# Editing a minibinder against a TlpA family protein disulfide reductase

The binder covers a patch of a TlpA family protein disulfide reductase from a Gammaproteobacteria bacterium. This surface is mostly loops, with a short stretch of helix, and it mixes hydrophobic side chains with polar and charged ones.

Target sequence: MISRRACLALPLLLAAAPAGAHHVQFEVLRPGDFAARVAARSGKAFLLVLWSLACEPCRPDLELLRELRRRHPAMPLALLSTDGVALQEAAGKVLLAHGLEHEANWIMVNRNNLGLREEIDPAWDGAVPRAYFYDASGRREAVAGPLERRRVEAWLASLEPAA

The starting design, a helical minibinder of 93 residues: MSESEVEVIRLFLEAFGGASPRTRRRVERLAAEGRSPLELAEAVLEAAREHPEDYSSRDLFDLRIFYLLNRDRMSPRLRRIIEEMIRILERAR

Predicted structure:
């Protein structure tokens, strides 16, 4: 069997695509953008996962998210690369390697953007791995360090409301 | 200088030319004086020589990745600048 990323690819489209036609579509976050990006998801829970190229412990998180997407097709997820646009090509290659190219992928406009870091979370020191579990009311819980499968699955199960 | 190398230098300066307020001010001043893109890149190298402590382990990791992704679009002079910067930051670890 071809890799799961490639299993459903259209065979007809193996011909060369234009340069840049097959790549990750990043939404760039600039100072002032974060609140609006979260507000666009208002009324819905979602998981926000922060990662970077230099973060080796982030790679298991990305692999876990690939696996969770398969088991939970409706998982509400956004990923934020802290690498900056100058490293966007490399960040995109990592997402492709983990089958996350079609997720909601955000990227900071530049590395080490202190204003944007403050907008995201004044208590955050900039370290990754980091995640935010947003509920439907817009409240969030911050988690430092690697994601745990059981925690994410328990959180997903809690999104099944008692109606 | 090729159009693609000018873009590589622009990205390099955006990512690594503002490691500290002092480095950013120096690069901005030289740019306002009309110095060439390569001269600005050399100023970033000189800042790394003078103040390697302004660069983190993440900066070094990212610089290595940037170099590998872009080296085929760099002139020999730009390659030497970035390779020297990498070497300086490696020694500071």
């Amino acid at each position: 069997m071809i890799s799961r990323r490639a299993c459903l690819a259209l065979p007809l489209l193996l011909a060369a695509a234009p340069a840049g036609a097959h790549h990750v579509q990043f939404e760039v976050l600039r100072p002032g953008d974060f609140a609006a990006r979260v507000a666009a998801r208002s009324g819905k829970a979602f998981l926000l996962v922060l990662w970077s190229l230099a973060c080796e412990p982030c790679r298991p998180d990305l692999e876990l998210l690939r696996e969770l997407r398969r088991r939970h097709p409706a998982m509400p997820l956004a990923l934020l690369s802290t690498d900056g646009v100058a490293l966007q090509e490399a960040a995109g290659k990592v997402l492709l390697a983990h089958g996350l190219e079609h997720e909601a992928n955000w990227i900071m406009v530049n590395r080490n953007n202190l204003g944007l870091r403050e907008e995201i979370d004044p208590a955050w020191d900039g370290a990754v791995p980091r995640a935010y579990f947003y509920d439907a009311s817009g409240r969030r819980e911050a988690v430092a360090g690697p994601l745990e499968r059981r925690r994410v699955e328990a959180w997903l199960a809690s999104l099944e409301p008692a109606a | 200088m090729s159009e693609s190398e000018v873009e590589v230098i622009r990205l390099f300066l955006e990512a690594f030319g503002g490691a500290s307020p002092r480095t950013r001010r120096r690069v901005e001043r030289l740019a306002a004086e009309g110095r060439s893109p390569l001269e600005l890149a050399e100023a970033v190298l000189e800042a790394a020589r003078e103040h390697p402590e302004d660069y983190s382990s993440r900066d070094l990791f990212d610089l290595r990745i940037f170099y590998l992704l872009n080296r085929d679009r760099m002139s020999p002079r730009l390659r030497r600048i970035i390779e020297e910067m990498i070497r300086i930051l490696e020694r500071a670890r």

Every structure described here is computed, as is every gain, loss or tie, and none is measured. Each variant is made from the best design so far, the baseline, and compared with it.

## Helix 4 and helix 1 against the target loops

The first variant puts isoleucine in place of Arg58 and leucine in place of Asp59, on binder helix 4. Arg58 touches the target's Ala54, hydrogen bonds to Thr82 and forms a salt bridge with Asp83, while lying near the like charge of Arg111. Asp59 forms a salt bridge with that arginine. The calculation strongly disfavors the pair and gives no reliable pose. Losing the polar contacts is a plausible cause, though this variant cannot divide the blame.

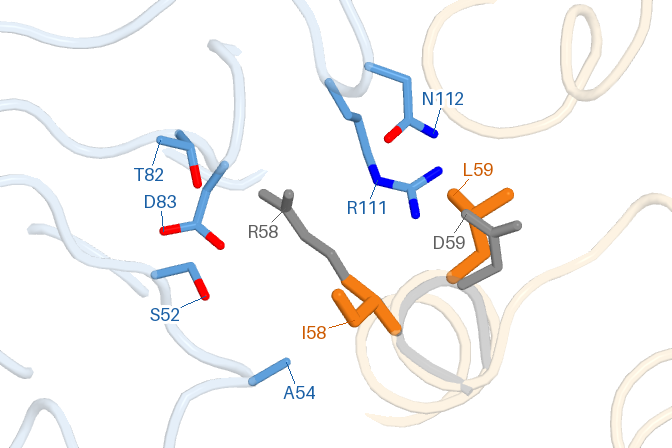
Isoleucine and leucine in place of Arg58 and Asp59, overlaid on the baseline pose near target Asp83 and Arg111, with old side chains gray, new ones orange and target residues blue. The close-ups each come from a single predicted structure, whose polar contacts are dashed; some don't hold up in repeat predictions, and the text doesn't count them.

On binder helix 1, lysine goes in place of Ala15, whose backbone hydrogen bonds to target Arg111. This is heavily disfavored. There is no dependable pose to inspect, but a new positive charge beside an arginine would be expected to repel it.

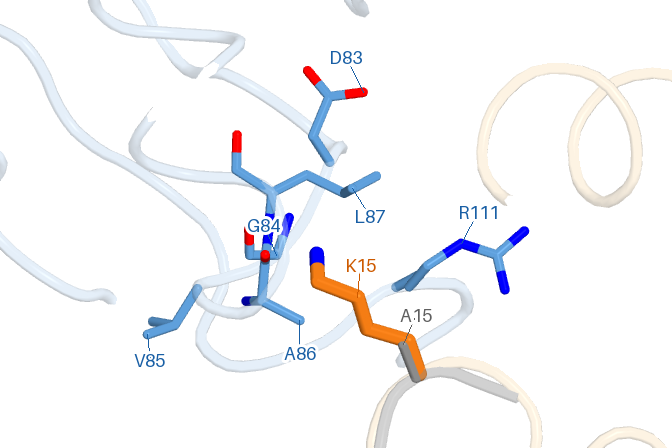
Lysine in place of Ala15, overlaid near target Ala86, Leu87 and Arg111.

Next door, tryptophan in place of Phe16 enlarges a ring that rests against target Arg111. The variant falls far below the baseline. Its placement is uncertain, and the larger indole may simply not fit.

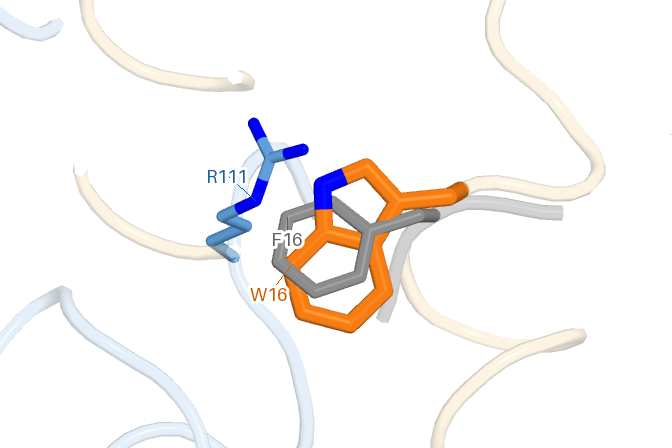
Tryptophan in place of Phe16, beside target Arg111.

## The contact face of helix 4

Glutamine in place of Arg58 comes together with alanine in place of Phe61. The arginine reaches target Ala54, Thr82 and Asp83, and the phenylalanine covers Leu53 and Ala54. The calculation comes down hard against the combination, leaving the complex unresolved. A charge and a hydrophobic ring disappear at once, and either loss could matter.

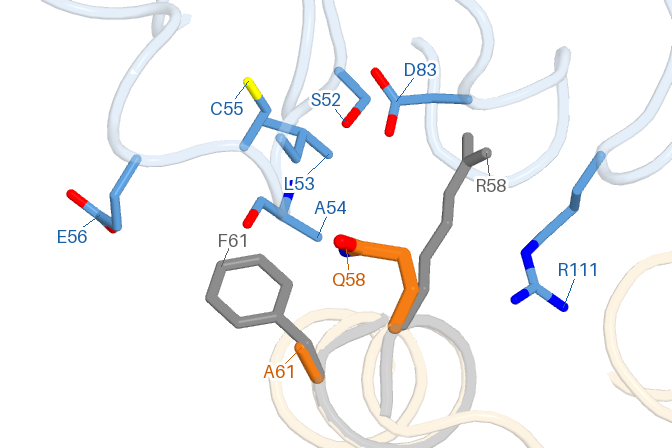
Glutamine and alanine in place of Arg58 and Phe61, overlaid near target Leu53, Ala54 and Asp83.

Tyrosine in place of Asp62 changes a residue with mixed surroundings: it touches target Leu87 and forms a salt bridge with Arg111, but sits near the negative Asp83. The calculation is about indifferent, so the baseline keeps aspartate. The tyrosine lies against target Leu53, Ala54, Asp83, Leu87 and Arg111 and hydrogen bonds to Asp83. However, the salt bridge is gone, as are the hydrogen bonds from binder Ala15 to target Arg111 and from binder Arg58 to target Thr82. The gains and losses appear to cancel.

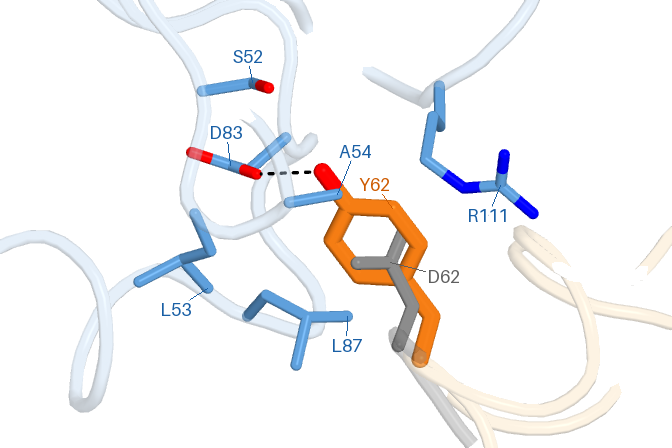
Tyrosine in place of Asp62, among target Leu53, Asp83, Leu87 and Arg111.

Another variant pairs tryptophan in place of Phe16 with asparagine in place of Phe61, changing the rings that meet target Arg111 and the Leu53 loop, respectively. It is strongly disfavored and has no trustworthy pose. The tryptophan is already costly alone, so little can be learned about the asparagine.

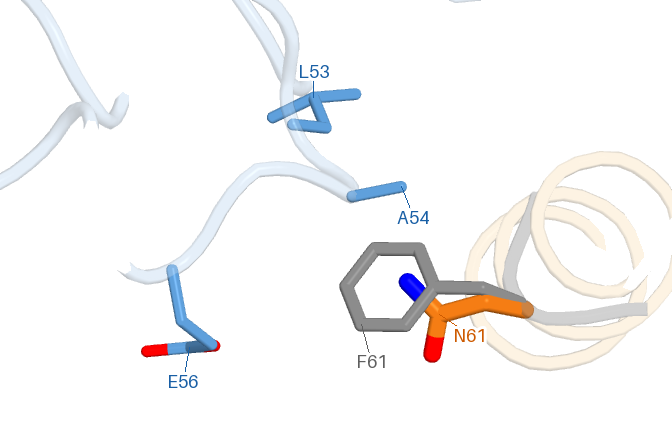
Asparagine in place of Phe61, overlaid near target Leu53, Ala54 and Glu56.

Valine in place of Phe61 offers target Leu53 and Ala54 a smaller hydrophobic partner. The baseline is favored by a wide margin. No clear arrangement emerges; valine may be too short to cover the loop, and its branched side chain suits helices less well.

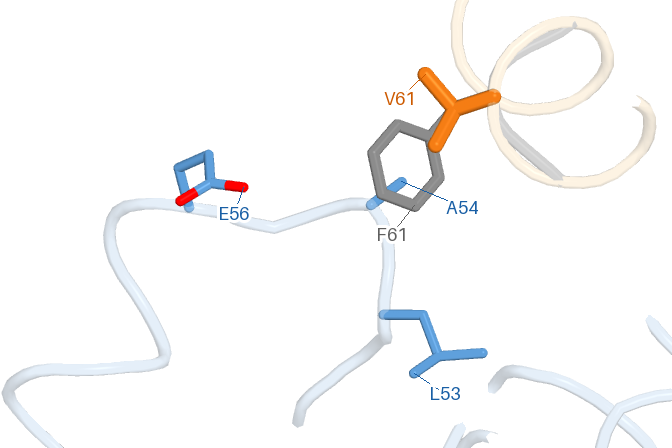
Valine in place of Phe61, overlaid near target Leu53 and Ala54.

With histidine in place of Asp62, a mostly neutral ring replaces a salt bridge partner of target Arg111. The calculation sharply disfavors it and cannot place the binder with confidence. Histidine presumably gives up the charge pairing without the compensating contacts that tyrosine makes.

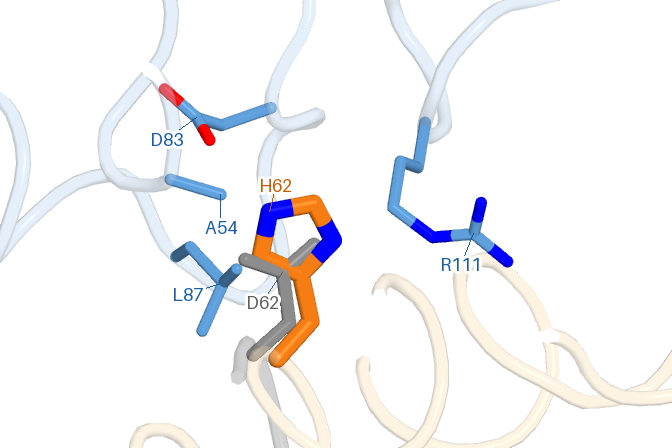
Histidine in place of Asp62, near target Asp83, Leu87 and Arg111.

Methionine in place of Asp62 puts a flexible, nonpolar chain where the acid meets target Leu87 and Arg111. It too is heavily disfavored, with no settled pose. Hydrophobic character alone seems a poor substitute for the salt bridge.

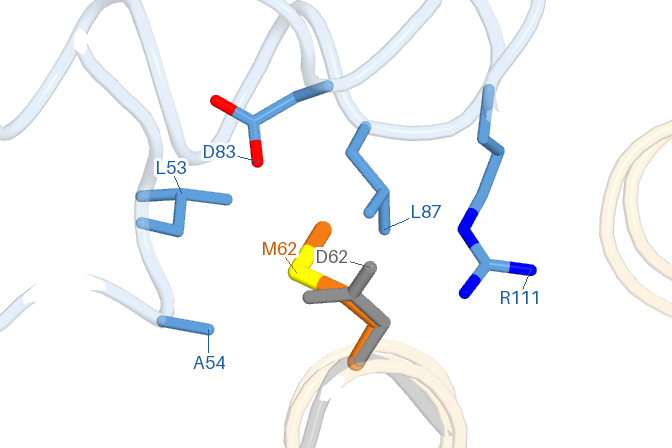
Methionine in place of Asp62, overlaid near target Asp83, Leu87 and Arg111.

One turn earlier in the helix, tryptophan in place of Asp59 replaces the other acid paired with target Arg111. The calculation goes strongly against it. New contacts cannot be assigned, but the lost charge, the added bulk or both could be responsible.

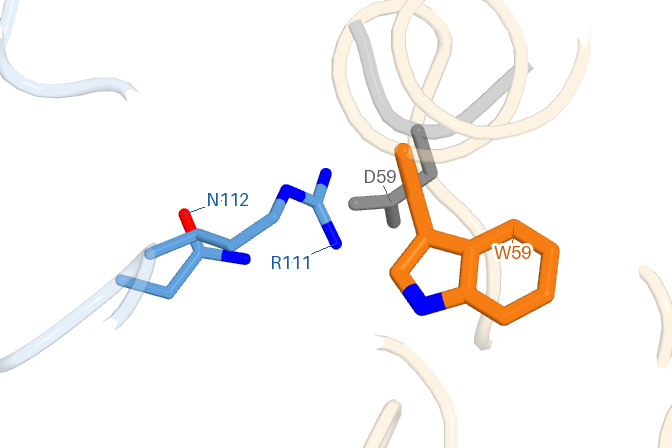
Tryptophan in place of Asp59, overlaid near target Arg111 and Asn112.

Isoleucine in place of Arg58 now appears alone, replacing the side chain that bonds to target Thr82 and Asp83. It is disfavored by a large margin and yields no credible pose, so this edit is damaging even with Asp59 intact. A branched hydrocarbon probably has little to offer such polar surroundings.

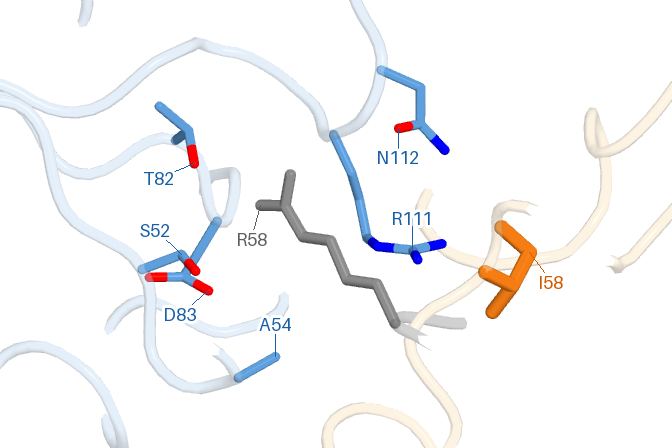
Isoleucine in place of Arg58, overlaid near target Thr82, Asp83 and Arg111.

Tyrosine in place of Phe61 adds only a hydroxyl to the ring on target Leu53 and Ala54. The calculation greatly favors the baseline. Without a reliable pose, contacts cannot explain so large an effect, although crowding or burial of the hydroxyl is possible.

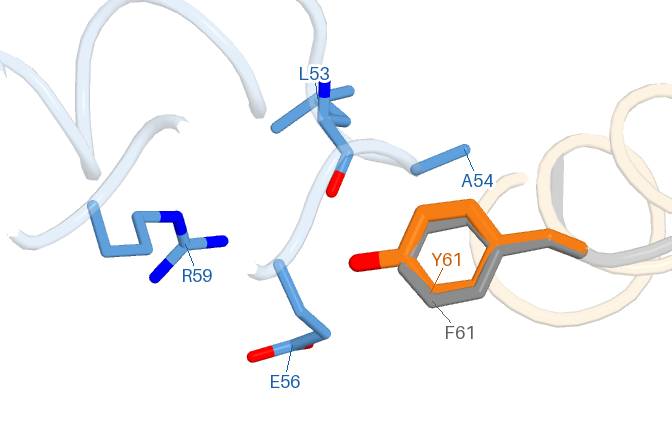
Tyrosine in place of Phe61, overlaid near target Leu53, Ala54 and Glu56.

## Around target Leu87 and the adjoining helix

Arginine in place of Asp62 is combined with phenylalanine in place of Leu69. The aspartate meets target Leu87 and Arg111, while the leucine, further along helix 4, touches target Ala90. This variant is strongly disfavored, and its docking is uncertain. Reversing a charge beside Arg111 is a likely cause, but the larger ring may contribute.

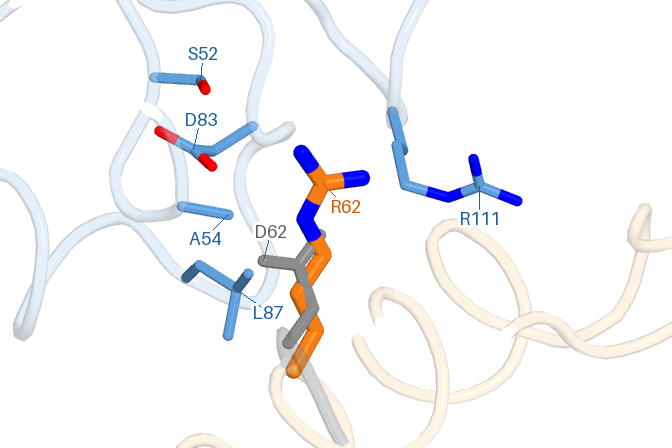
Arginine in place of Asp62, near target Asp83, Leu87 and Arg111.

The next pair is valine in place of Asp62, again at the salt bridge with target Arg111, and proline in place of Arg77, a helix 5 residue with no lasting target contact. The calculation rates it far below the baseline and finds no convincing pose. Valine removes the charge and proline may disrupt the binder's own helix; the effects cannot be separated.

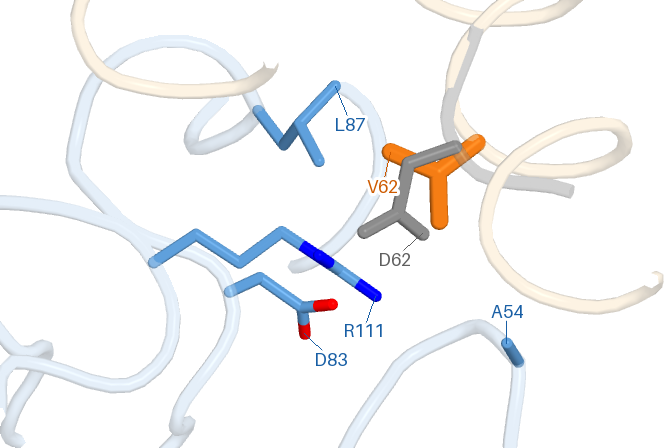
Valine in place of Asp62, near target Asp83, Leu87 and Arg111.

Isoleucine in place of Leu69 shifts the branch point of the side chain touching target Ala90. This edit is favored by the calculation and enters the baseline. Ile69 now rests against target Leu87 and Glu89, which suggests that its shape fits this edge better.

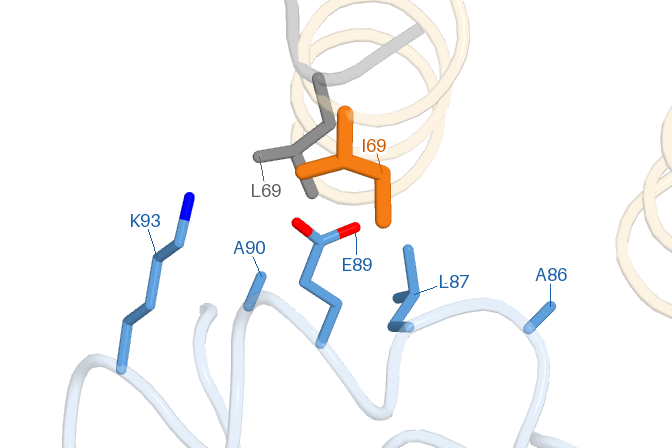
Isoleucine in place of Leu69, near target Leu87, Glu89 and Ala90.

From that baseline, aspartate goes in place of Ile65 and threonine in place of Ile69. Both isoleucines touch target Leu87, and Ile69 also reaches Glu89. The pair is heavily disfavored, so both isoleucines stay. No firm pose results, plausibly because polar groups are costly to bury against a leucine, though neither edit is tested alone.

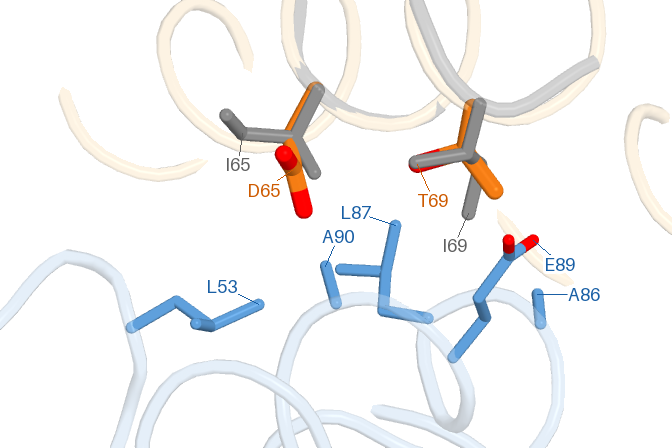
Aspartate and threonine in place of Ile65 and Ile69, overlaid near target Leu87, Glu89 and Ala90.

## The target's Arg111 loop

This variant has glutamate in place of both Ala15 and Arg58. In the baseline, Ala15 touches target Arg111 and makes a backbone hydrogen bond to it. Arg58 contacts target Ala54 and Thr82, still close to the positive Arg111. The calculation strongly favors the pair, and both edits are kept.

Glu58 retains the Ala54 contact and forms a salt bridge with Arg111. Glu15 lies against target Ala86, Leu87 and Asn110 and hydrogen bonds to the backbone of Arg111. Further hydrogen bonds appear from the binder's Glu14 backbone to target Asn110 and from its Asp59 to target Asn112. Meanwhile Asp62 stops packing against Arg111 but keeps the salt bridge, and Ile69 leaves Leu87 and Glu89. Turning repulsion into attraction at position 58 is a reasonable explanation, but Glu15 adds contacts too, and neither edit can be credited alone.

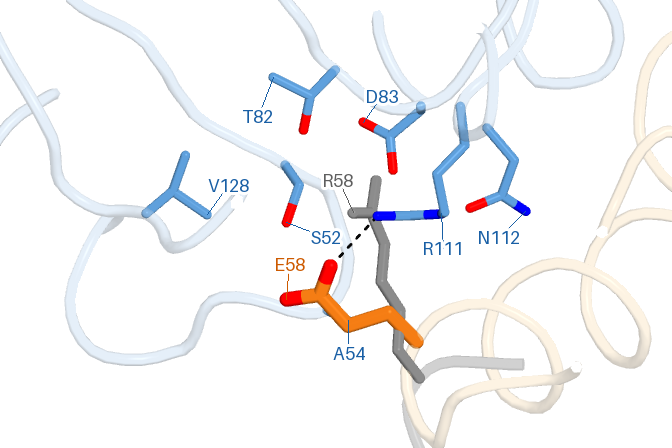
Glutamate in place of Arg58, near target Ala54, Thr82, Asp83 and Arg111.

## The interface as a whole

The best design carries Glu15, Glu58 and Ile69. It is strongly favored over the start, and its interface is predicted with confidence.

Final sequence: MSESEVEVIRLFLEEFGGASPRTRRRVERLAAEGRSPLELAEAVLEAAREHPEDYSSEDLFDLRIFYLINRDRMSPRLRRIIEEMIRILERAR

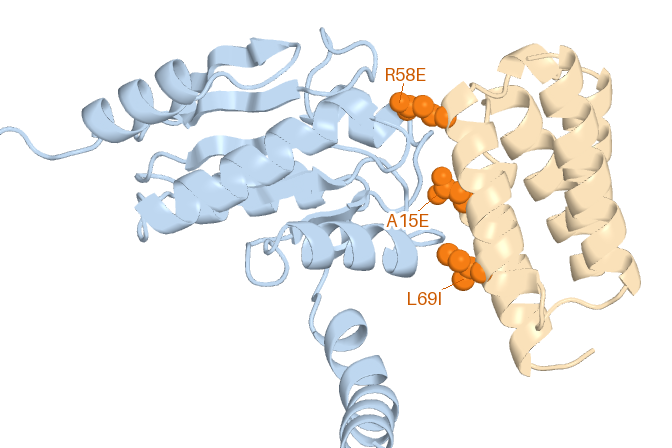
The final complex, with the target pale blue, the binder pale orange and side chains that differ from the start as orange spheres.

The predictions favor a binder that surrounds target Arg111 with acids: Glu58, Asp59 and Asp62 form salt bridges with it, while Glu15 and the Glu14 backbone hydrogen bond to the same loop. Of the replacements tried at position 62, only tyrosine is tolerated, and it brings no gain.

Beside these charges, the predictions favor closely fitted hydrophobic side chains: binder Phe61 on target Leu53 and Ala54, Ile65 on Leu87, Leu11 and Phe66 on Ala86, and Ile69 on Ala90. They argue against adding positive charge near Arg111, putting nonpolar residues at 58 or 59, or making 65 and 69 polar together. They also favor keeping phenylalanine at 16 and 61, where even the related aromatic rings tried are strongly disfavored.